The target was the bacterial ATP synthase epsilon chain.

Target sequence: MKTFQLDIVTPRQLFYSGPAEQLSFQSVDGSYGVLPGHEPTLTALSEGEVSFVVDGEWRYAVTSDGFVEIMPGYVRMLTMAAVRPEDIDAQRAQRAKERAQEQLKHQQNQQDYFRSQAALARALTRLKYARRKSS

Starting minibinder sequence: MEEEEEEEIIEGLAALTEIDDPEVLIKVLKALAKKAKGNPRLQKIIKIVLKVIKKNKDSDSEDLREFIKYAIKFL

This is the structural model for those sequences.
């Protein structure tokens, strides 16, 4: 059975790396299919279902947006998130928790930003007076 | 597109990995896409990255940086 190397990569993990006999994903124009020996192309990946065949069995993922590099011997897919369908509820819960934590960090950083602006303003005032004395 | 201009765009993309503010990322990506008109492949990658960052503004900033790092490898 002819295969190509398939890498499905996210910022946090290598979701899949190994042989595949077939790949299907969502593009801007609808479902896009890849078999071994596909000509070189670069295409957008739309959020949706990805399916691929490993050892005669279908495997599935739900992905975010990204893009796919297709070459005759390999395919590299880059997406912000990829998850097996059975894990999607757990991932959604974890991502919601992380977003709330990131928002809290933004509030703290904003306070530090305002303090830094005040310190910068004071420093610039001192520098202005120093220049006048030396000129 | 001249070789020096392409290199400046690639260096600009690499510098994005140091930026935490997604609104700044979006502004710089828009400017880089405009400068990349002479290289359709490069412009296509930048525009896709721009779309992804816009849709993922509230994601962890490290995730956005890692996505950009991986995207540069496709160049």
């Amino acid at each position: 059975m002819k295969t190509f190397q398939l890498d499905i990569v996210t910022p946090r993990q290598l979701f899949y790396s190994g042989p595949a006999e077939q790949l299907s994903f969502q593009s801007v124009d609808g479902s896009y299919g890849v078999l071994p020996g596909h000509e070189p192309t670069l295409t957008a990946l739309s959020e949706g279902e990805v399916s691929f065949v490993v050892d005669g069995e279908w495997r599935y993922a739900v992905t975010s947006d990204g893009f796919v590099e297709i070459m005759p011997g390999y395919v590299r897919m880059l997406t912000m998130a990829a998850v097996r369908p059975e894990d999607i509820d757990a991932q959604r819960a974890q991502r919601a928790k992380e977003r709330a934590q990131e928002q809290l960090k933004h509030q703290q950083n904003q306070q530090d930003y305002f303090r830094s602006q005040a310190a910068l303003a004071r420093a610039l005032t001192r520098l202005k007076y120093a220049r006048r004395k030396s000129s | 597109m001249e070789e020096e201009e392409e290199e400046e765009i690639i260096e600009g993309l690499a510098a994005l990995t140091e930026i935490d503010d997604p609104e700044v990322l979006i502004k710089v990506l828009k400017a880089l896409a405009k400068k990349a008109k002479g290289n359709p492949r490069l412009q296509k990658i930048i525009k896709i990255v721009l779309k992804v960052i816009k849709k993922n503004k509230d994601s962890d900033s490290e995730d956005l940086r890692e996505f950009i790092k991986y995207a540069i490898k496709f160049l």

All structures and binding effects described here were computed, not measured, and should be read as predictions.

Given R41P, the model expected weaker binding than for the starting design, which remained the running best. Arg41, in binder helix 3, had formed a salt bridge with target Glu69, whereas proline made no lasting contact. Losing the charge pair probably contributed, and new contacts elsewhere did not compensate.

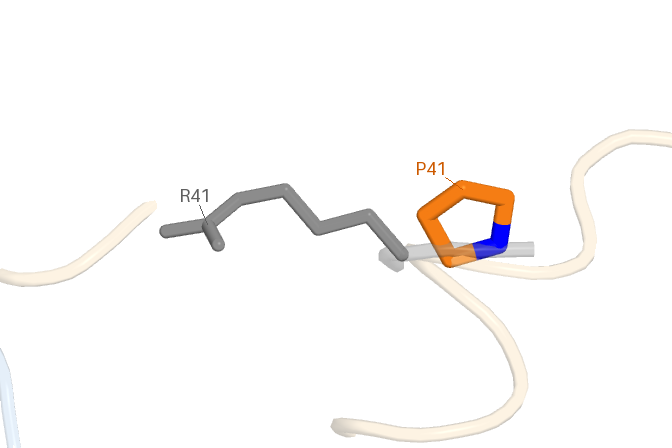
Close-up of R41P, with the old side chain gray and the new one orange; target residues, otherwise blue, are too distant to appear here. Only one of the repeated predictions is pictured each time, with dashes for its possible hydrogen bonds; some don't hold up in repeat predictions, and the text doesn't count them.

The D63W mutant's predicted affinity for the target decreased sharply. Asp63, in binder helix 4, had rested against target Pro11 and Arg12 and formed salt bridges with Arg12 and Arg95. With tryptophan, the binder could not be placed reliably on the target. A bulky, neutral ring was presumably a poor substitute for a small acid beside these arginines.

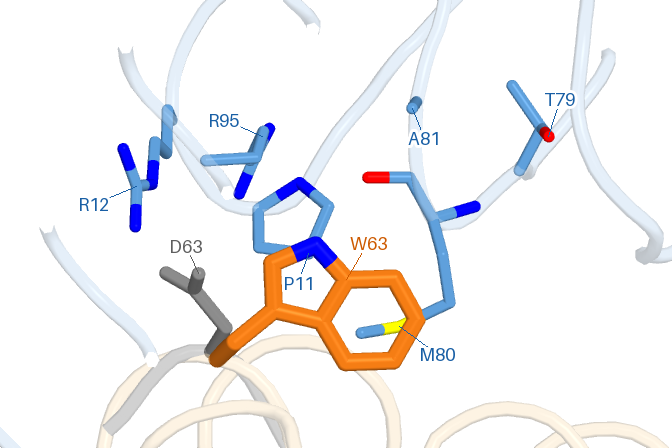
D63W overlaid on the earlier pose, with target Pro11, Arg12, Met80 and Arg95.

Y70D appeared in the model to leave the binder about as potent at binding the target as the running best, and it was not kept. Tyr70, in binder helix 4, had touched target Val9 and Leu78, while aspartate reached only Leu78. The aromatic ring therefore seemed dispensable.

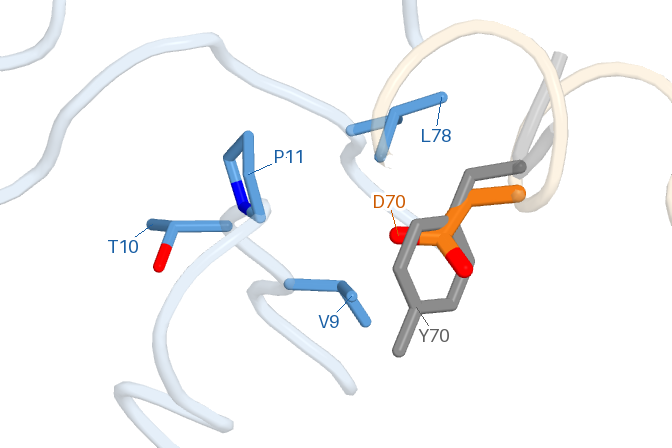
Y70D with target Val9, Thr10, Pro11 and Leu78.

Together, F67A and F74S yielded a binder predicted to grip the target far less firmly than the running best. In binder helix 4, Phe67 had covered target Gly66, Leu78, Thr79 and Met80, and Phe74 had lain against target Phe67, Glu69, Arg76 and Leu78. The mutant had no dependable bound arrangement. Removing both rings probably stripped much of the hydrophobic cover from the target's strands, although the cost of each change could not be separated.

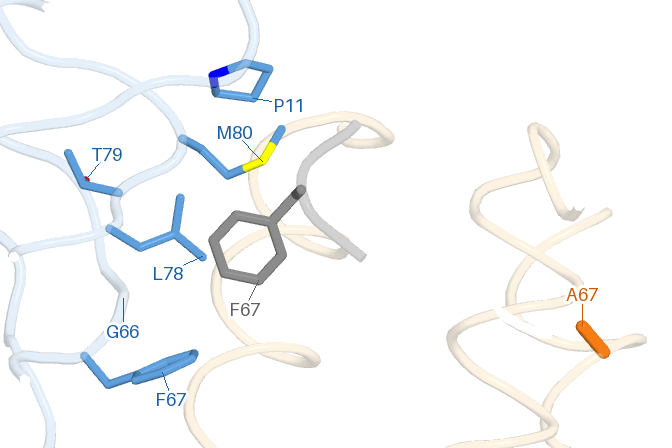
F67A overlaid on the earlier pose, with target Gly66, Leu78, Thr79 and Met80.

For this binder, D60P helped predicted binding, and the mutant became the running best. Asp60, in the binder loop between helices 3 and 4, had sat close to target Glu102, another negative charge. Proline instead packed against target Glu98. Relief of repulsion was a plausible cause, perhaps aided by a stiffer loop.

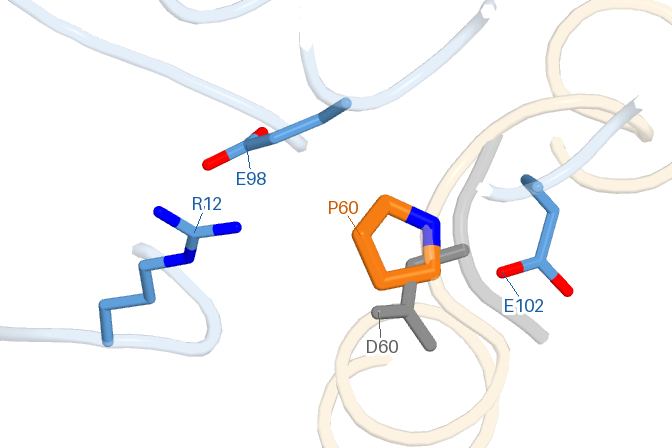
D60P with target Arg12, Glu98 and Glu102.

Given R41L, the model expected diminished binding. The binder's salt bridge to target Glu69 disappeared, and leucine only grazed target Leu42. Because leucine suits a helix well, the setback it shared with proline pointed to loss of the arginine more than to backbone strain.

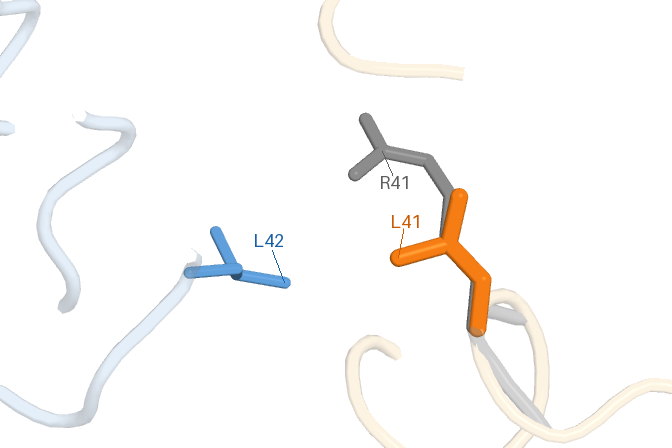
R41L with target Leu42.

The K35A mutant's computed affinity was roughly maintained, and the change was not adopted. Lys35, in binder helix 2, had no persistent target partner, and alanine merely brushed target Leu127. Contacts also appeared between the binder's N-terminal region and target Arg126, Lys133 and Ser134, without evident benefit.

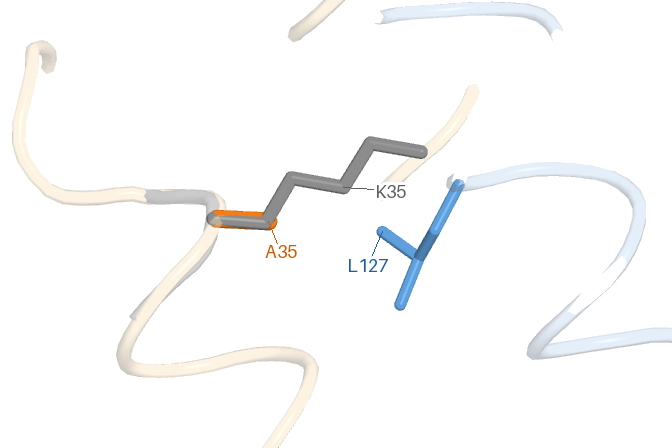
K35A with target Leu127.

D63N was predicted to render the binder much less potent at binding the target than the running best. Binder Asp63 had packed against target Pro11 and Arg12 and paired with the charge of Arg12, despite lying near target Glu98. Asparagine retained only the Pro11 contact. Since it is nearly the same size as aspartate, this result and that of D63W suggested that the negative charge itself mattered.

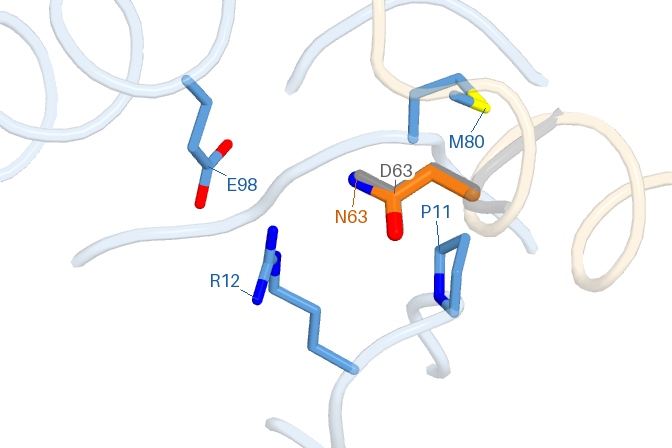
D63N with target Pro11, Arg12, Met80 and Glu98.

I48Q yielded a binder expected to hold the target less firmly than the running best. Like isoleucine, glutamine at this helix 3 position touched target Ala44 and Phe67, and it added a hydrogen bond to the backbone of target Gly66. However, binder Arg41 lost its salt bridge to target Glu69, and binder Lys44 lost its hold on target Leu42. The polar amide may have suited this nonpolar patch poorly and unsettled its neighbors.

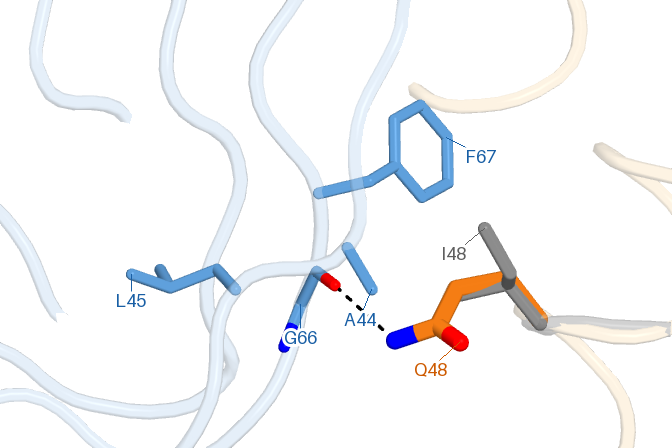
I48Q with target Ala44, Leu45, Gly66 and Phe67.

For this binder, I45L was essentially neutral for modeled binding and was not retained. Ile45, in binder helix 3, had contacted target Leu42, and leucine reached target Phe67 as well. Either aliphatic side chain apparently served this surface.

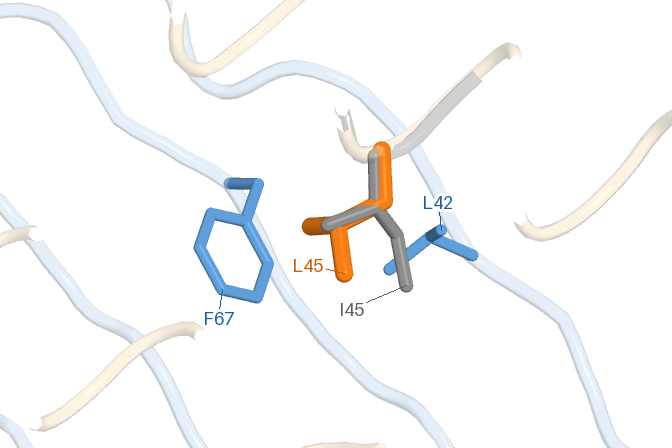
I45L with target Leu42 and Phe67.

Given A71S, the model expected largely unaltered binding, so the running best stood. Alanine and serine at this position in binder helix 4 both lay against target Phe67. Serine was probably small enough to preserve the fit.

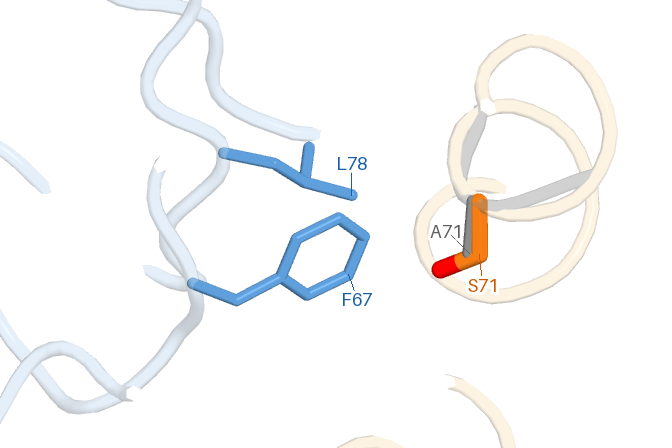
A71S with target Phe67 and Leu78.

The N56Y mutant's predicted affinity increased, making it the running best. Asn56, at the end of binder helix 3, had touched only target Met80. Tyrosine kept that contact, extended over target Ser64 and Asp65, and hydrogen-bonded to the Asp65 backbone. A broad ring with a polar tip seemed well matched to this mixed surface, although new contacts from binder Asp21 and Val24 around target Ser116 and Leu120 may also have contributed.

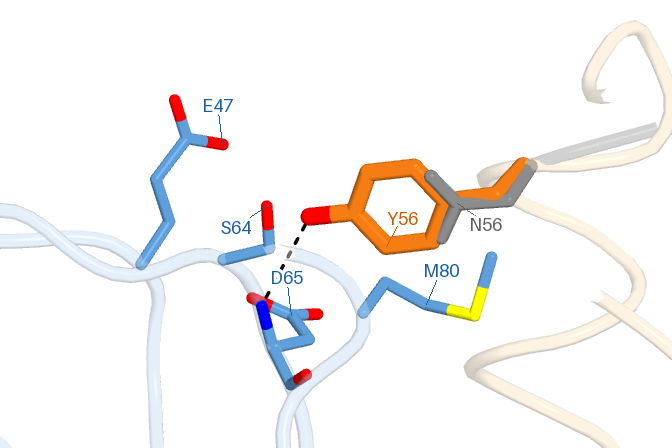
N56Y with target Glu47, Ser64, Asp65 and Met80.

K55G was expected to make the binder far less potent at binding the target than the running best. Lys55, in binder helix 3, had formed salt bridges with target Glu47 and Asp65 while lying against the latter. Glycine made no stable contact. The loss probably reflected an acidic patch left without its counter-charge, and glycine may also have loosened the helix.

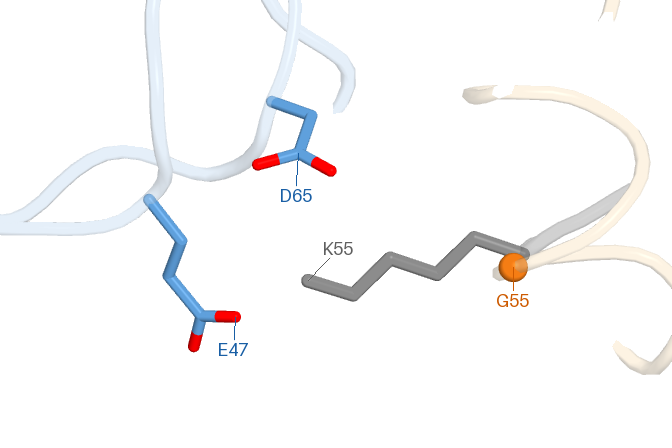
K55G with target Glu47 and Asp65.

Combining E66Q and Y70L yielded a binder predicted to grip the target more firmly, and both changes entered the running best. In binder helix 4, Gln66 still touched target Pro11, and Leu70 still touched target Val9 and Leu78. Nearby, binder Phe67 gained contact with target Pro11 and lost it with Gly66. Leucine may have fitted the aliphatic patch better, or removing a charge may have helped, but the similar contacts did not settle this and neither change was tested alone.

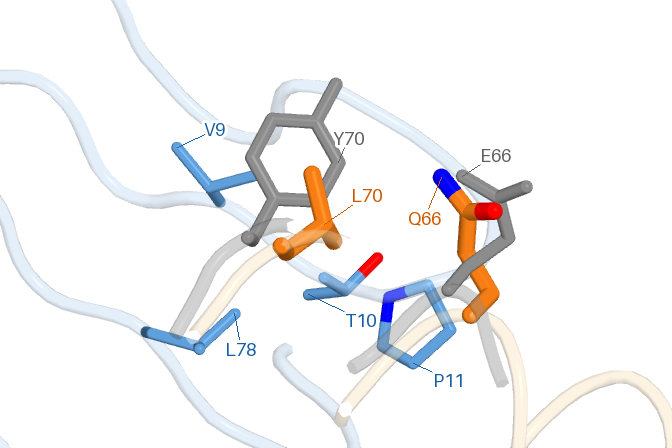
Y70L and E66Q with target Val9, Thr10, Pro11 and Leu78.

For this binder, E11G with Q66A was about neutral for predicted binding, and neither was carried forward. Glu11, in binder helix 1, had lacked a regular partner, whereas glycine made a backbone hydrogen bond to target Arg126. Binder Ala66 preserved the contact with target Pro11. Unless the changes offset each other, position 66 did not need a long side chain.

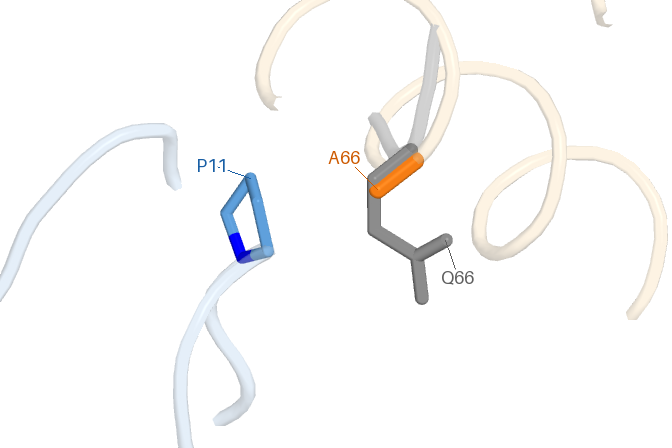
Q66A with target Pro11.

Given K35A and A71S together, the model expected much the same binding, and the running best was unchanged. Binder Ala35 skimmed target Leu127, where lysine had made no lasting contact, and binder Ser71 stayed against target Phe67 as alanine had. The result agreed with the earlier neutrality of each change alone.

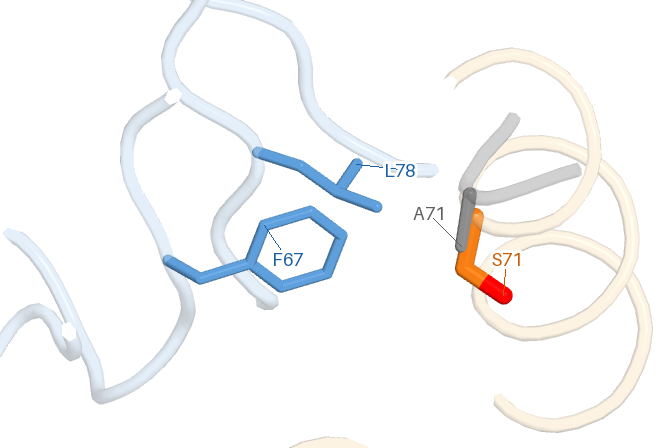
A71S with target Phe67 and Leu78.

The S59H mutant's modeled affinity was approximately maintained, and the change was not kept. Ser59, in the binder loop, had only lightly touched target Met80 and Glu102. Histidine packed against target Met80 and Arg95, and binder Asp58 gained a salt bridge to target Arg99. Why these additions brought no benefit was unclear.

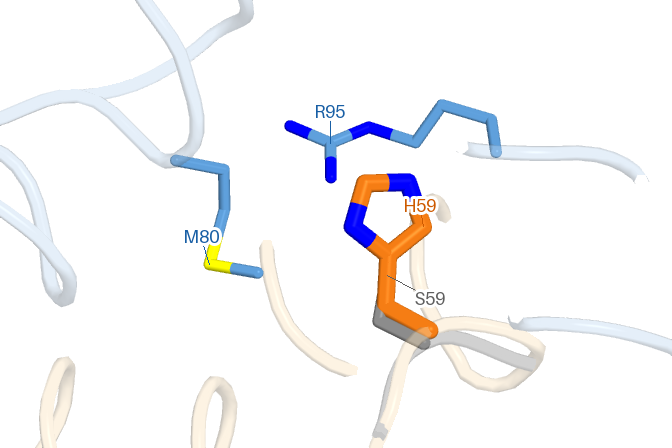
S59H with target Met80 and Arg95.

L64F was predicted to leave the binder less potent at binding the target than the running best. Leu64, in binder helix 4, had scarcely reached target Met80. Phenylalanine made fuller contact there, but binder Asp63 no longer packed against target Arg12. The larger ring may have disturbed this sensitive neighbor.

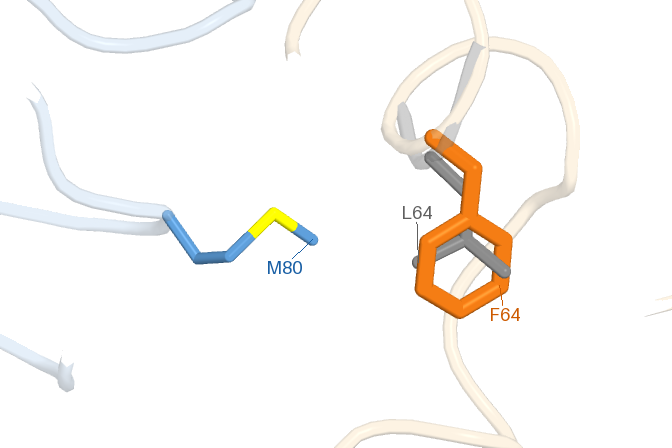
L64F with target Met80.

K35A, applied alone to the running best, yielded a binder expected to grip the target about as firmly and was not adopted. Neither lysine nor alanine at this helix 2 position held a consistent target contact, which suggested that it lay outside the main interface.

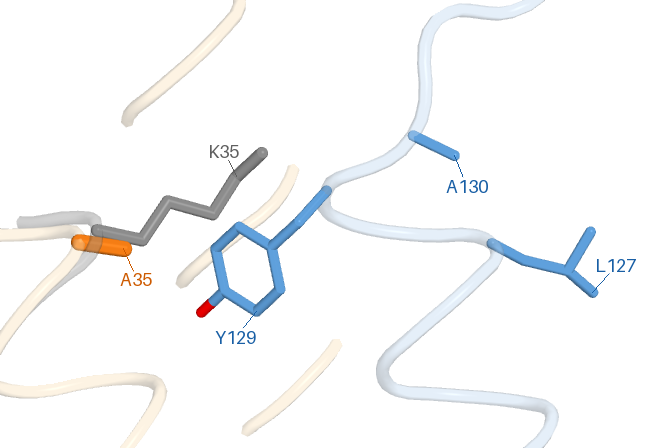
K35A with target Leu127, Tyr129 and Ala130.

The best design overall carried N56Y, D60P, E66Q and Y70L. It was predicted to bind far better than the starting design, and its interface was modeled with confidence.

Final sequence: MEEEEEEEIIEGLAALTEIDDPEVLIKVLKALAKKAKGNPRLQKIIKIVLKVIKKYKDSPSEDLRQFIKLAIKFL

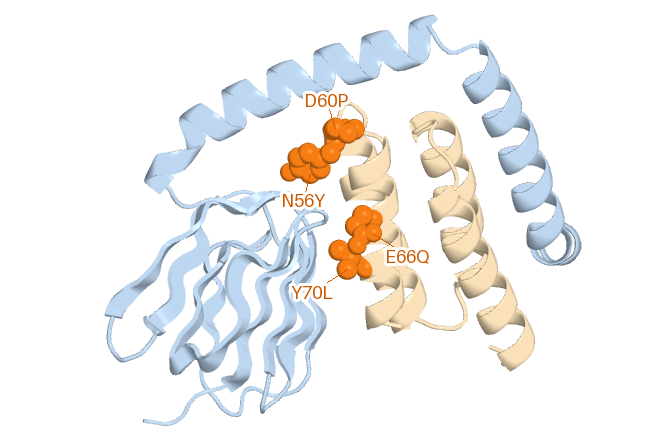
The whole final complex, with the target pale blue, the binder pale orange and the side chains changed from the start as orange spheres.

Overall, the predictions favored a binder whose helices 3 and 4 laid nonpolar side chains across the target's strands, notably target Leu42, Phe67, Leu78 and Met80. On the binder, this meant phenylalanines at 67 and 74, which were tested only as a pair, isoleucine or leucine at 45, isoleucine at 48 and a small residue at 71. Around this core they favored complementary charges: binder Arg41 for target Glu69, binder Lys55 for target Glu47 and Asp65, and binder Asp63 for target Arg12 and Arg95.

Predicted gains came from tyrosine at binder position 56, proline in place of an acid at 60 near the target's glutamates, and Gln66 together with Leu70. The predictions argued against removing the charges at 41, 55 or 63, shrinking both phenylalanines, introducing a polar amide at 48 or enlarging 64 to phenylalanine. Extra contacts with the target's C-terminal region accompanied better, neutral and worse mutants alike, so the models favored preserving the hydrophobic core and its flanking salt bridges over simply adding contacts.